A single arginine stands near the end of a lysine-rich strand in the target, a bacterial DUF1653 domain-containing protein. That strand and the hydrophobic patch beside it formed the site for a 94-residue minibinder. All structures and binding outcomes described here were predicted by computation, and none was measured.

Target sequence: MGKLYKHFKGGIYKLLYIATHSETKEKLVVYRSLKDNKVYARPYSMFFEDVAPGIKRFTLIKLKRTP

Starting binder: GSPAEEEVSLSDEQERELEAIIRREFGGGISQERVNEYIQEAIEKYIVVKEEFPFESRRRNRAEFERALRRALADMLSEENADEIVEIFARAPQ

Co-folded model of the target and the binder:
């Protein structure tokens, strides 16, 4: 994947994988902090949810290239 | 509300300049795939440093922003090549 996201409290993260929890079967987002290279996982629904109306927990950073 | 997404863009000219610098840094035998990976890494460093300097802060403290960006790029590039890439990013839309 490799898409970049900005966390609502600050910080830039790179989405690495979508994983399946082997026991619960829940989808997990595996992602890395670009500041300290630590890797985290959290439920897919929590990664993509709003933390408040109109405020995303993680906002996609789109890289746009002119052809 | 907050933005659903943020955008970073480079012109064709800026991408060509970045490619030339990367090929100079890492040698003529480097594949296009590796060049693209290094360009992506440089853009990622730029994005991280920009997060530390909101738009208004970058205007007031341009030298500090450029030094921070140069330091970030020095992890992957020589000082001379990092300086050139800082200049390319300085021309990017704010």
């Amino acid at each position: 994947m490799g898409k970049l996201y900005k966390h609502f409290k600050g910080g830039i993260y790179k989405l690495l994988y979508i994983a399946t929890h082997s026991e619960t079967k829940e989808k997990l987002v595996v992602y890395r902090s670009l500041k300290d290279n630590k890797v985290y996982a959290r439920p897919y629904s929590m990664f993509f949810e709003d933390v408040a109306p109109g405020i995303k927990r993680f906002t996609l950073i789109k890289l746009k290239r002119t052809p | 509300g907050s933005p659903a997404e943020e955008e970073v863009s480079l012109s064709d000219e800026q991408e060509r300049e970045l490619e030339a610098i990367i090929r100079r840094e890492f040698g003529g035998g480097i594949s296009q795939e590796r060049v693209n990976e290094y360009i992506q890494e440089a853009i990622e460093k730029y994005i991280v440093v920009k997060e530390e300097f909101p738009f208004e802060s970058r205007r007031r403290n341009r030298a500090e922003f450029e030094r921070a960006l140069r330091r970030a790029l020095a992890d992957m590039l020589s000082e001379e090549n990092a300086d050139e890439i800082v200049e390319i990013f300085a021309r990017a839309p704010q």

The binder's first strand paired with the target backbone at Leu60, Lys62 and Lys64. Its first helix reached the arginine, Arg65, while its second helix covered target Leu4, Ile12, Leu34, Ile61 and Leu63. Each candidate was made from the best design so far.

The first candidate carried E7W, replacing a strand glutamate that lay against target Lys64 and formed a salt bridge with it. Once E7W was introduced, the design became a weaker binder in prediction. No reliable complex emerged, so the cause was uncertain, although a bulky indole may fit poorly beside that lysine. Glu7 was kept.

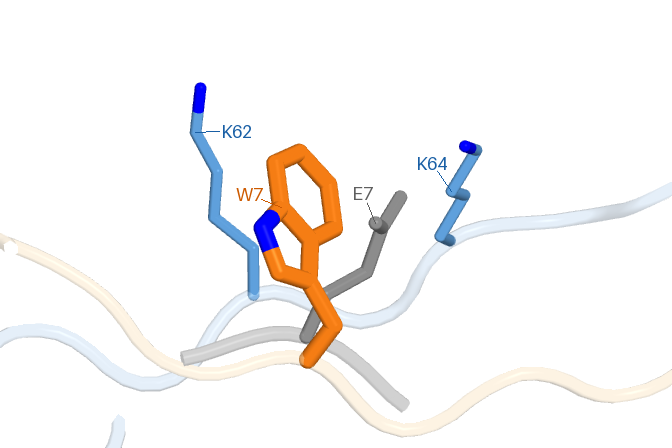
The E7W substitution near target Lys62 and Lys64, with the old side chain gray, the new one orange and target residues blue. In every panel, a dashed line is a polar contact in that particular model; the text counts only contacts that most of the models share.

In the second helix, E44L removed a glutamate that touched target Leu4 and Leu34 and paired with the charge of Lys14. This variant's predicted binding fell below that of the starting design, and it could not be placed with confidence. Leucine offers hydrocarbon but no charge, which suggested that the salt bridge mattered.

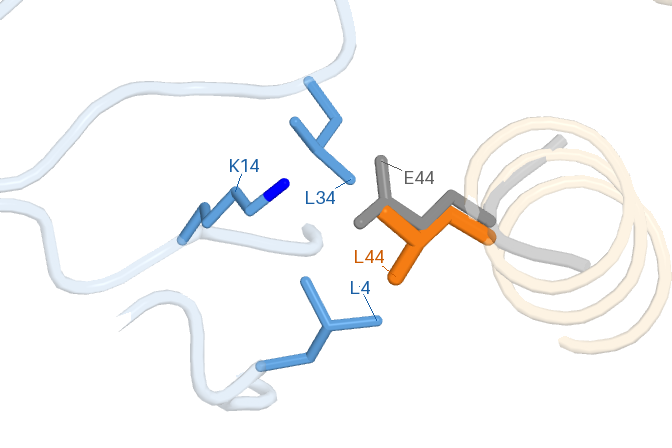
E44L overlaid on the earlier pose, with target Leu4, Lys14 and Leu34.

S2N and I43V changed a loop serine hydrogen-bonded to the backbone of target Gly54 and a helix isoleucine resting on target Leu63. The binder carrying both matched the starting design in modelled binding and was set aside. Asn2 added contacts with target Ile55 and Lys56, whereas the shorter Val43 scarcely reached Leu63, so a gain may have offset a loss.

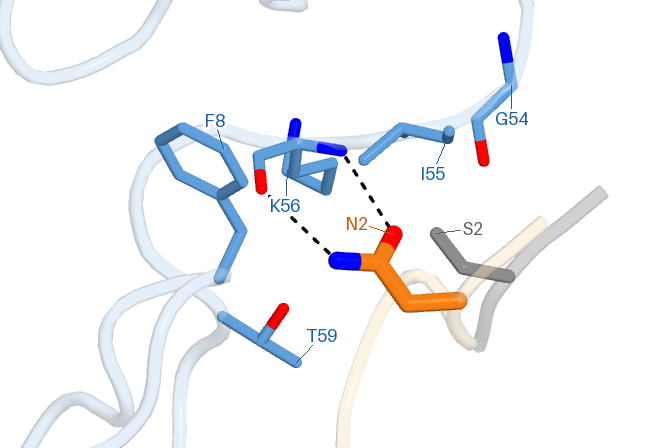
S2N beside target Gly54, Ile55, Lys56 and Thr59.

L10K altered a strand residue whose backbone bonded to target Lys64, and E51Y replaced a helix glutamate that touched target Ile12 and formed a salt bridge with Lys6. Predicted affinity for this pair was lower than for the starting design, with no dependable pose. Adding a positive charge and removing a negative one probably suited this basic surface poorly, but neither substitution could be blamed alone.

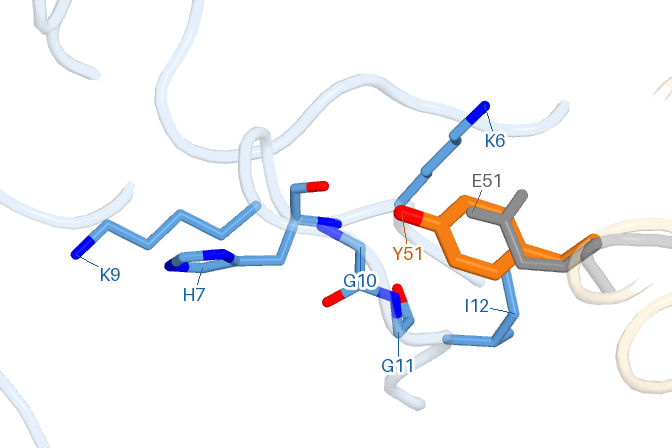
E51Y overlaid on the earlier pose, near target Lys6, Gly11 and Ile12.

E15Q neutralized a first-helix glutamate that leaned on target Arg65 and formed a salt bridge with it. The variant's computed binding was on par with that of the starting design, which was retained. Gln15 kept the packing without the ion pair, implying that charge contributed little at this position.

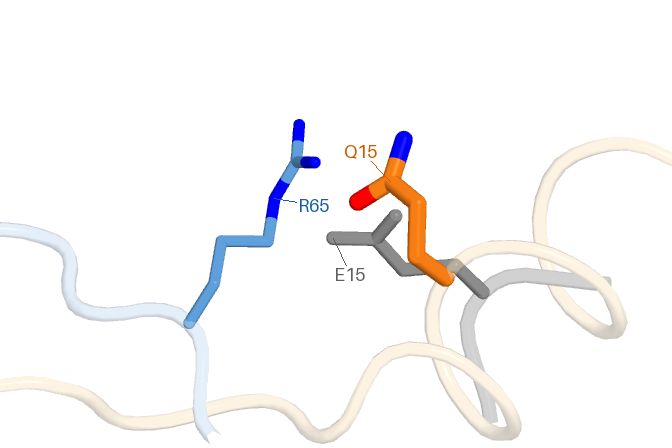
E15Q beside target Arg65.

S9T and I43M changed binder residues that lay against target Lys64 and Leu63, respectively. Assessed against the target, the pair gave no appreciable change in predicted affinity and was not adopted. Both new side chains kept their partners. Binder Glu7 lost its salt bridge to target Lys64, a sign that this bridge was probably dispensable.

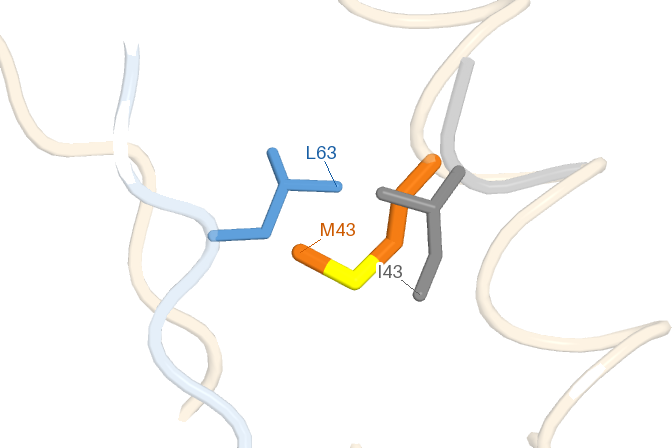
I43M beside target Leu63.

E15Y put an aromatic ring in place of the glutamate paired with target Arg65. With this substitution, the design became a far tighter binder in prediction and the best design so far. Tyr15 lay against the arginine, while binder Asp12 gained a salt bridge to it and a backbone hydrogen bond with target Thr66. Aromatic rings associate well with the flat, charged end of arginine, and tyrosine may have held it where Asp12 could supply the countercharge.

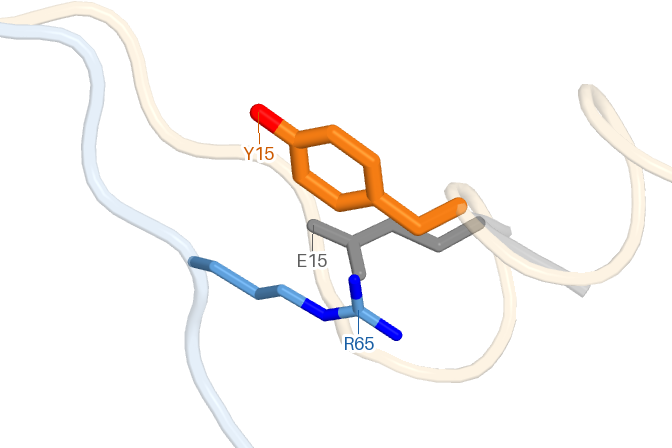
E15Y beside target Arg65.

On this Tyr15 background, A4E changed a loop alanine that only grazed the target, and I47L changed a helix isoleucine seated on target Ile12 and Ile61. The variant's modelled binding underperformed the best design so far. Leu47 made only glancing contacts, and binder Val48 and Glu51 lost their packing against target Ile12. Since Glu4 remained peripheral, the altered branching at position 47 was the likelier cause, though it was not tested alone.

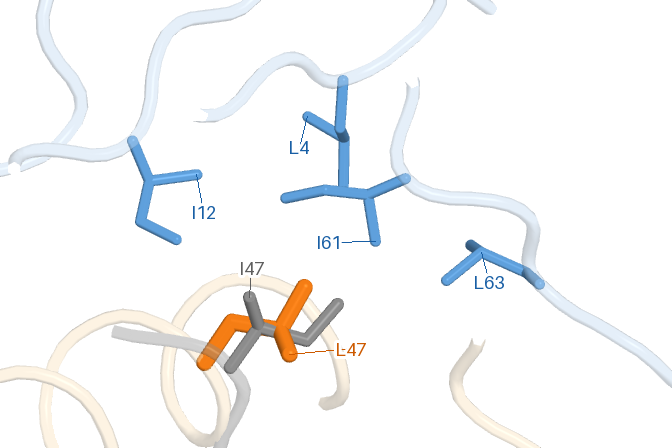
I47L among target Leu4, Ile12, Ile61 and Leu63.

D12N and E44Y replaced the binder's salt-bridge partners for target Arg65 and Lys14. The resulting binder was predicted to fall far short of the best design so far and had no trustworthy pose. The loss of two carboxylates facing basic residues was a plausible reason, although their shares could not be separated.

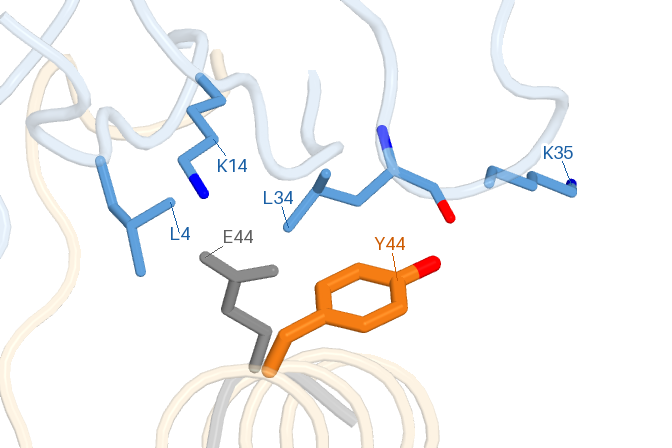
E44Y overlaid on the earlier pose, with target Leu4, Lys14, Leu34 and Lys35.

E5F replaced a loop glutamate lying across target Leu60 and Lys62. Predicted affinity was higher than that of the best design so far, and the substitution was carried forward. Phe5 kept both partners, and binder Ser2 gained contacts with target Ile55 and Lys56. The ring probably covered the leucine and the hydrocarbon stem of the lysine better, perhaps steadying the whole loop.

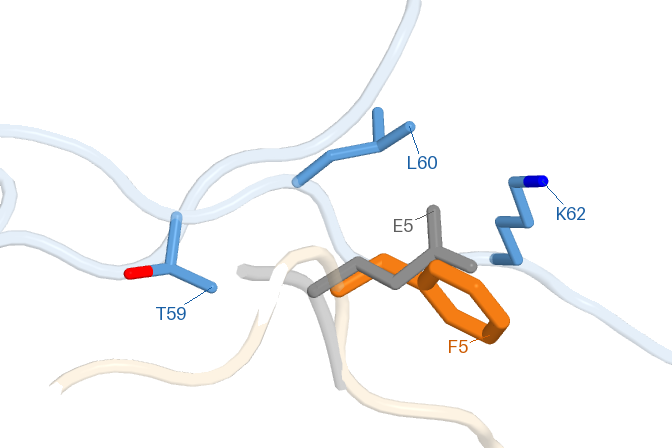
E5F near target Thr59, Leu60 and Lys62.

E44R reversed the charge facing target Lys14, while E52W replaced a helix glutamate that only brushed target Lys35. This variant's computed binding was far weaker than that of the best design so far, and no convincing complex formed. Repulsion between binder Arg44 and target Lys14 would fit the earlier results, though the tryptophan may also have contributed.

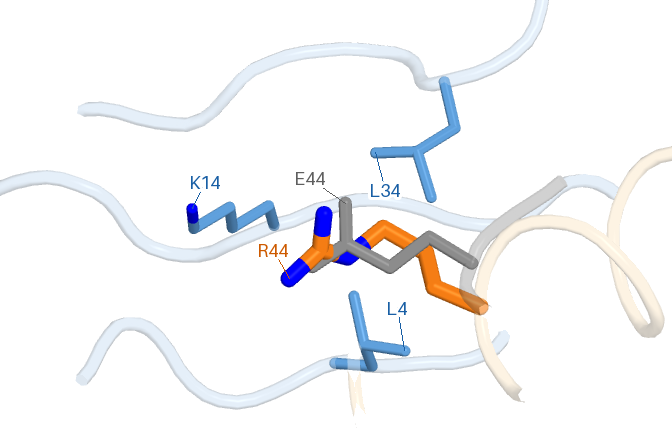
E44R near target Leu4, Lys14 and Leu34.

S2N was next paired with Y38H. Binder Ser2 now touched target Gly54, Ile55 and Lys56, whereas Tyr38 in the second helix had no lasting target contact. The binder carrying both equalled the best design so far in predicted binding and was not kept. Asn2 added a hydrogen bond to target Thr59, which may have done little more than replace one to water.

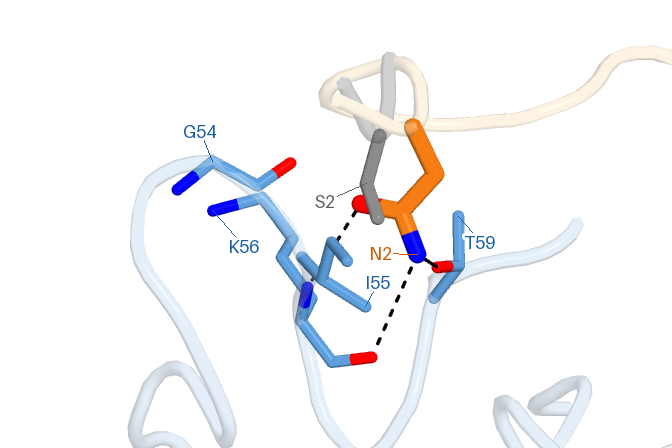
S2N with target Gly54, Ile55, Lys56 and Thr59.

V8F and S9W enlarged neighbouring strand residues. Val8 had touched target Leu63 and bonded to the backbone of Lys62 and Lys64, while Ser9 had skimmed target Lys64 and Thr66. Modelled against the target, the pair showed a loss in affinity. Strand pairing survived and Trp9 added packing, but binder Arg16 came close to target Arg65, and binder Glu51 no longer pressed against target Lys6. The two rings may have shifted the binder unfavorably.

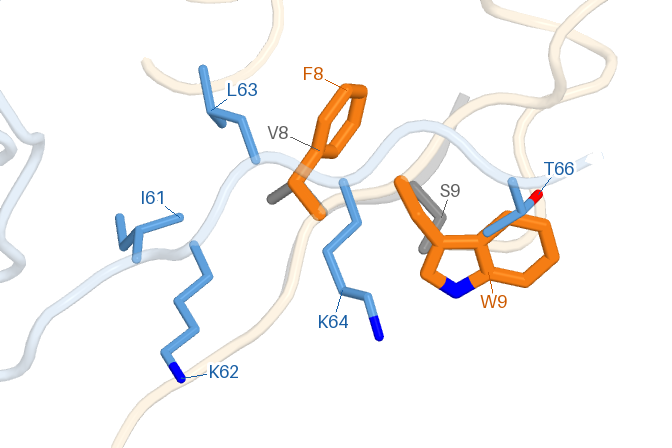
V8F and S9W along target Ile61, Lys62, Leu63, Lys64 and Thr66.

P3W changed a loop proline at the fringe of target Lys56 and Thr59, and V8D changed the valine against target Leu63. Once both were introduced, the design became a far weaker binder in prediction, without a reliable pose. Aspartate is a poor strand former and a poor partner for leucine, making it the likelier cause, but an effect of Trp3 could not be excluded.

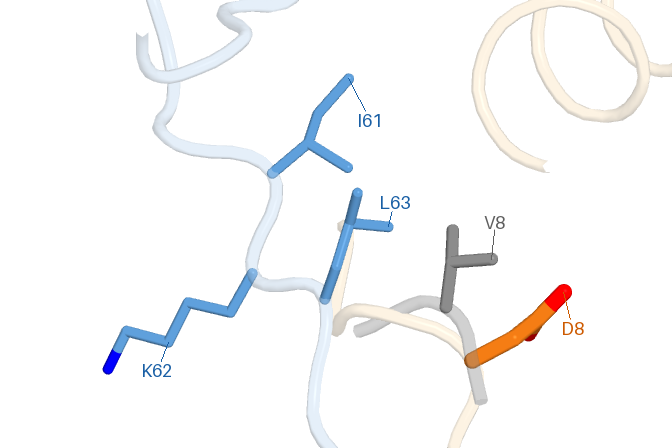
V8D near target Ile61, Lys62 and Leu63.

S9Q lengthened the strand serine that hardly reached target Lys64 and Thr66. The variant's expected binding paralleled that of the best design so far, so serine stayed. Gln9 did settle against both residues, but the contact may have been too modest to repay the ordering of a flexible side chain.

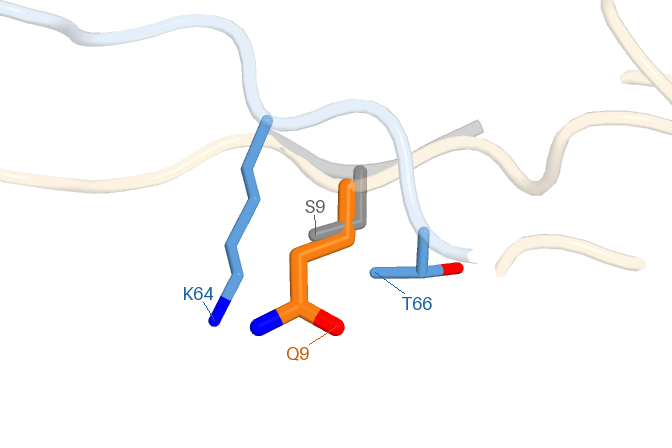
S9Q beside target Lys64 and Thr66.

E6Y and E51D changed two glutamates that formed salt bridges with target Lys6. Glu6 also took part in the strand pairing, and Glu51 touched target Ile12. The binder carrying both outperformed the best design so far in predicted binding and replaced it. Tyr6 kept the backbone bonds and spread over target Lys6, Thr59 and Ile61, while Asp51 retained its salt bridge and gained a hydrogen bond to the backbone of target Gly11. The pair seemed to give the lysine both a ring and a countercharge, although neither substitution was tested alone.

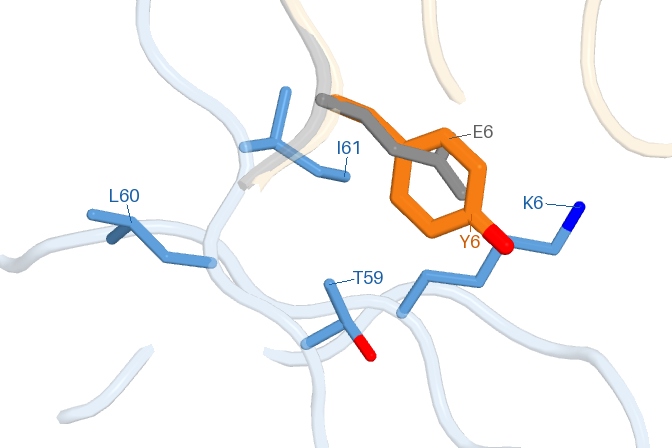
E6Y among target Lys6, Thr59, Leu60 and Ile61.

E7G removed a side chain lying on target Lys64, and E44Q neutralized the partner of target Lys14. The modelled binding of this variant was far weaker than that of the best design so far, and its placement was uncertain. Glycine may have loosened the strand, and glutamine, though shaped like glutamate, cannot form a salt bridge. Either or both could have been responsible.

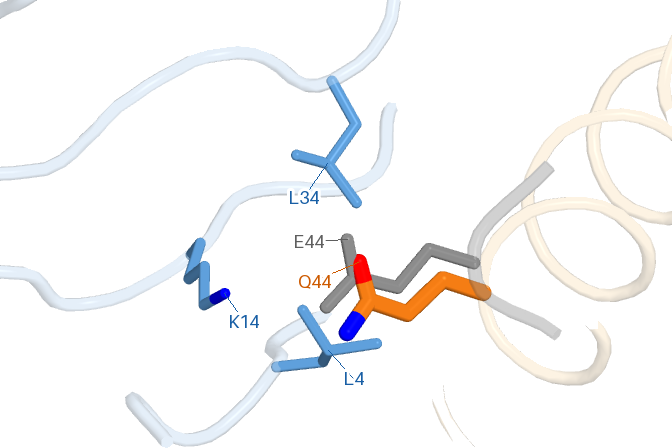
E44Q near target Leu4, Lys14 and Leu34.

Q40E added a charge at a second-helix position that made slight contact with target Leu63. Evaluated against the target, it produced essentially no change in predicted affinity and was not adopted. Glu40 touched target Met1 but formed no salt bridge, and binder Asp51 lost its bond to target Gly11. Extra negative charge apparently offered little without a partner.

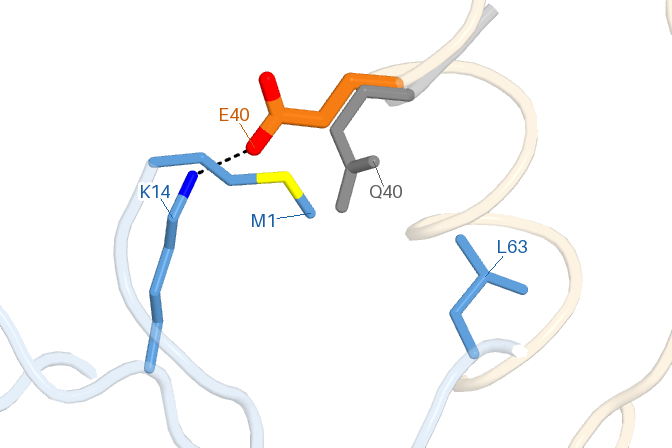
Q40E near target Met1, Lys14 and Leu63.

The best design overall carried E5F, E6Y, E15Y and E51D. Its interface was modelled with confidence, and it was predicted to bind far better than the starting design.

Final binder: GSPAFYEVSLSDEQYRELEAIIRREFGGGISQERVNEYIQEAIEKYIVVKDEFPFESRRRNRAEFERALRRALADMLSEENADEIVEIFARAPQ

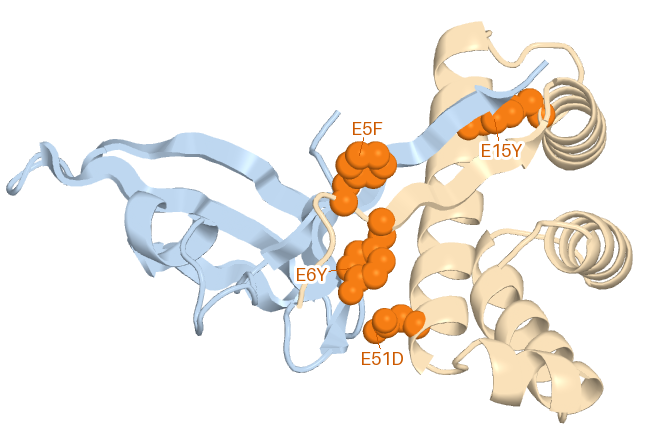
The whole final complex, with the target pale blue, the binder pale orange and the side chains changed by E5F, E6Y, E15Y and E51D as orange spheres.

The predictions favored a binder whose residues 6, 8 and 10 paired with the target backbone from Leu60 to Thr66, with glutamate retained at position 7 and a compact valine at 8. They favored aromatic rings against the target's long basic side chains: Phe5 on Lys62, Tyr15 on Arg65 and, as part of a pair, Tyr6 on Lys6. Binder Asp12 and Asp51 supplied countercharges for the last two. On the second helix, branched Ile47 and Val48 suited the hydrophobic patch, and Glu44 appeared to need its charge opposite target Lys14, since every candidate lacking it fared worse.

Extra contacts at binder positions 2, 9 and 40 brought no evident gain. The changes to avoid, on partly combined evidence, were removing the carboxylate at 44, reshaping the side chain at 47, placing tryptophan or glycine at 7, and putting charge or bulk at 8.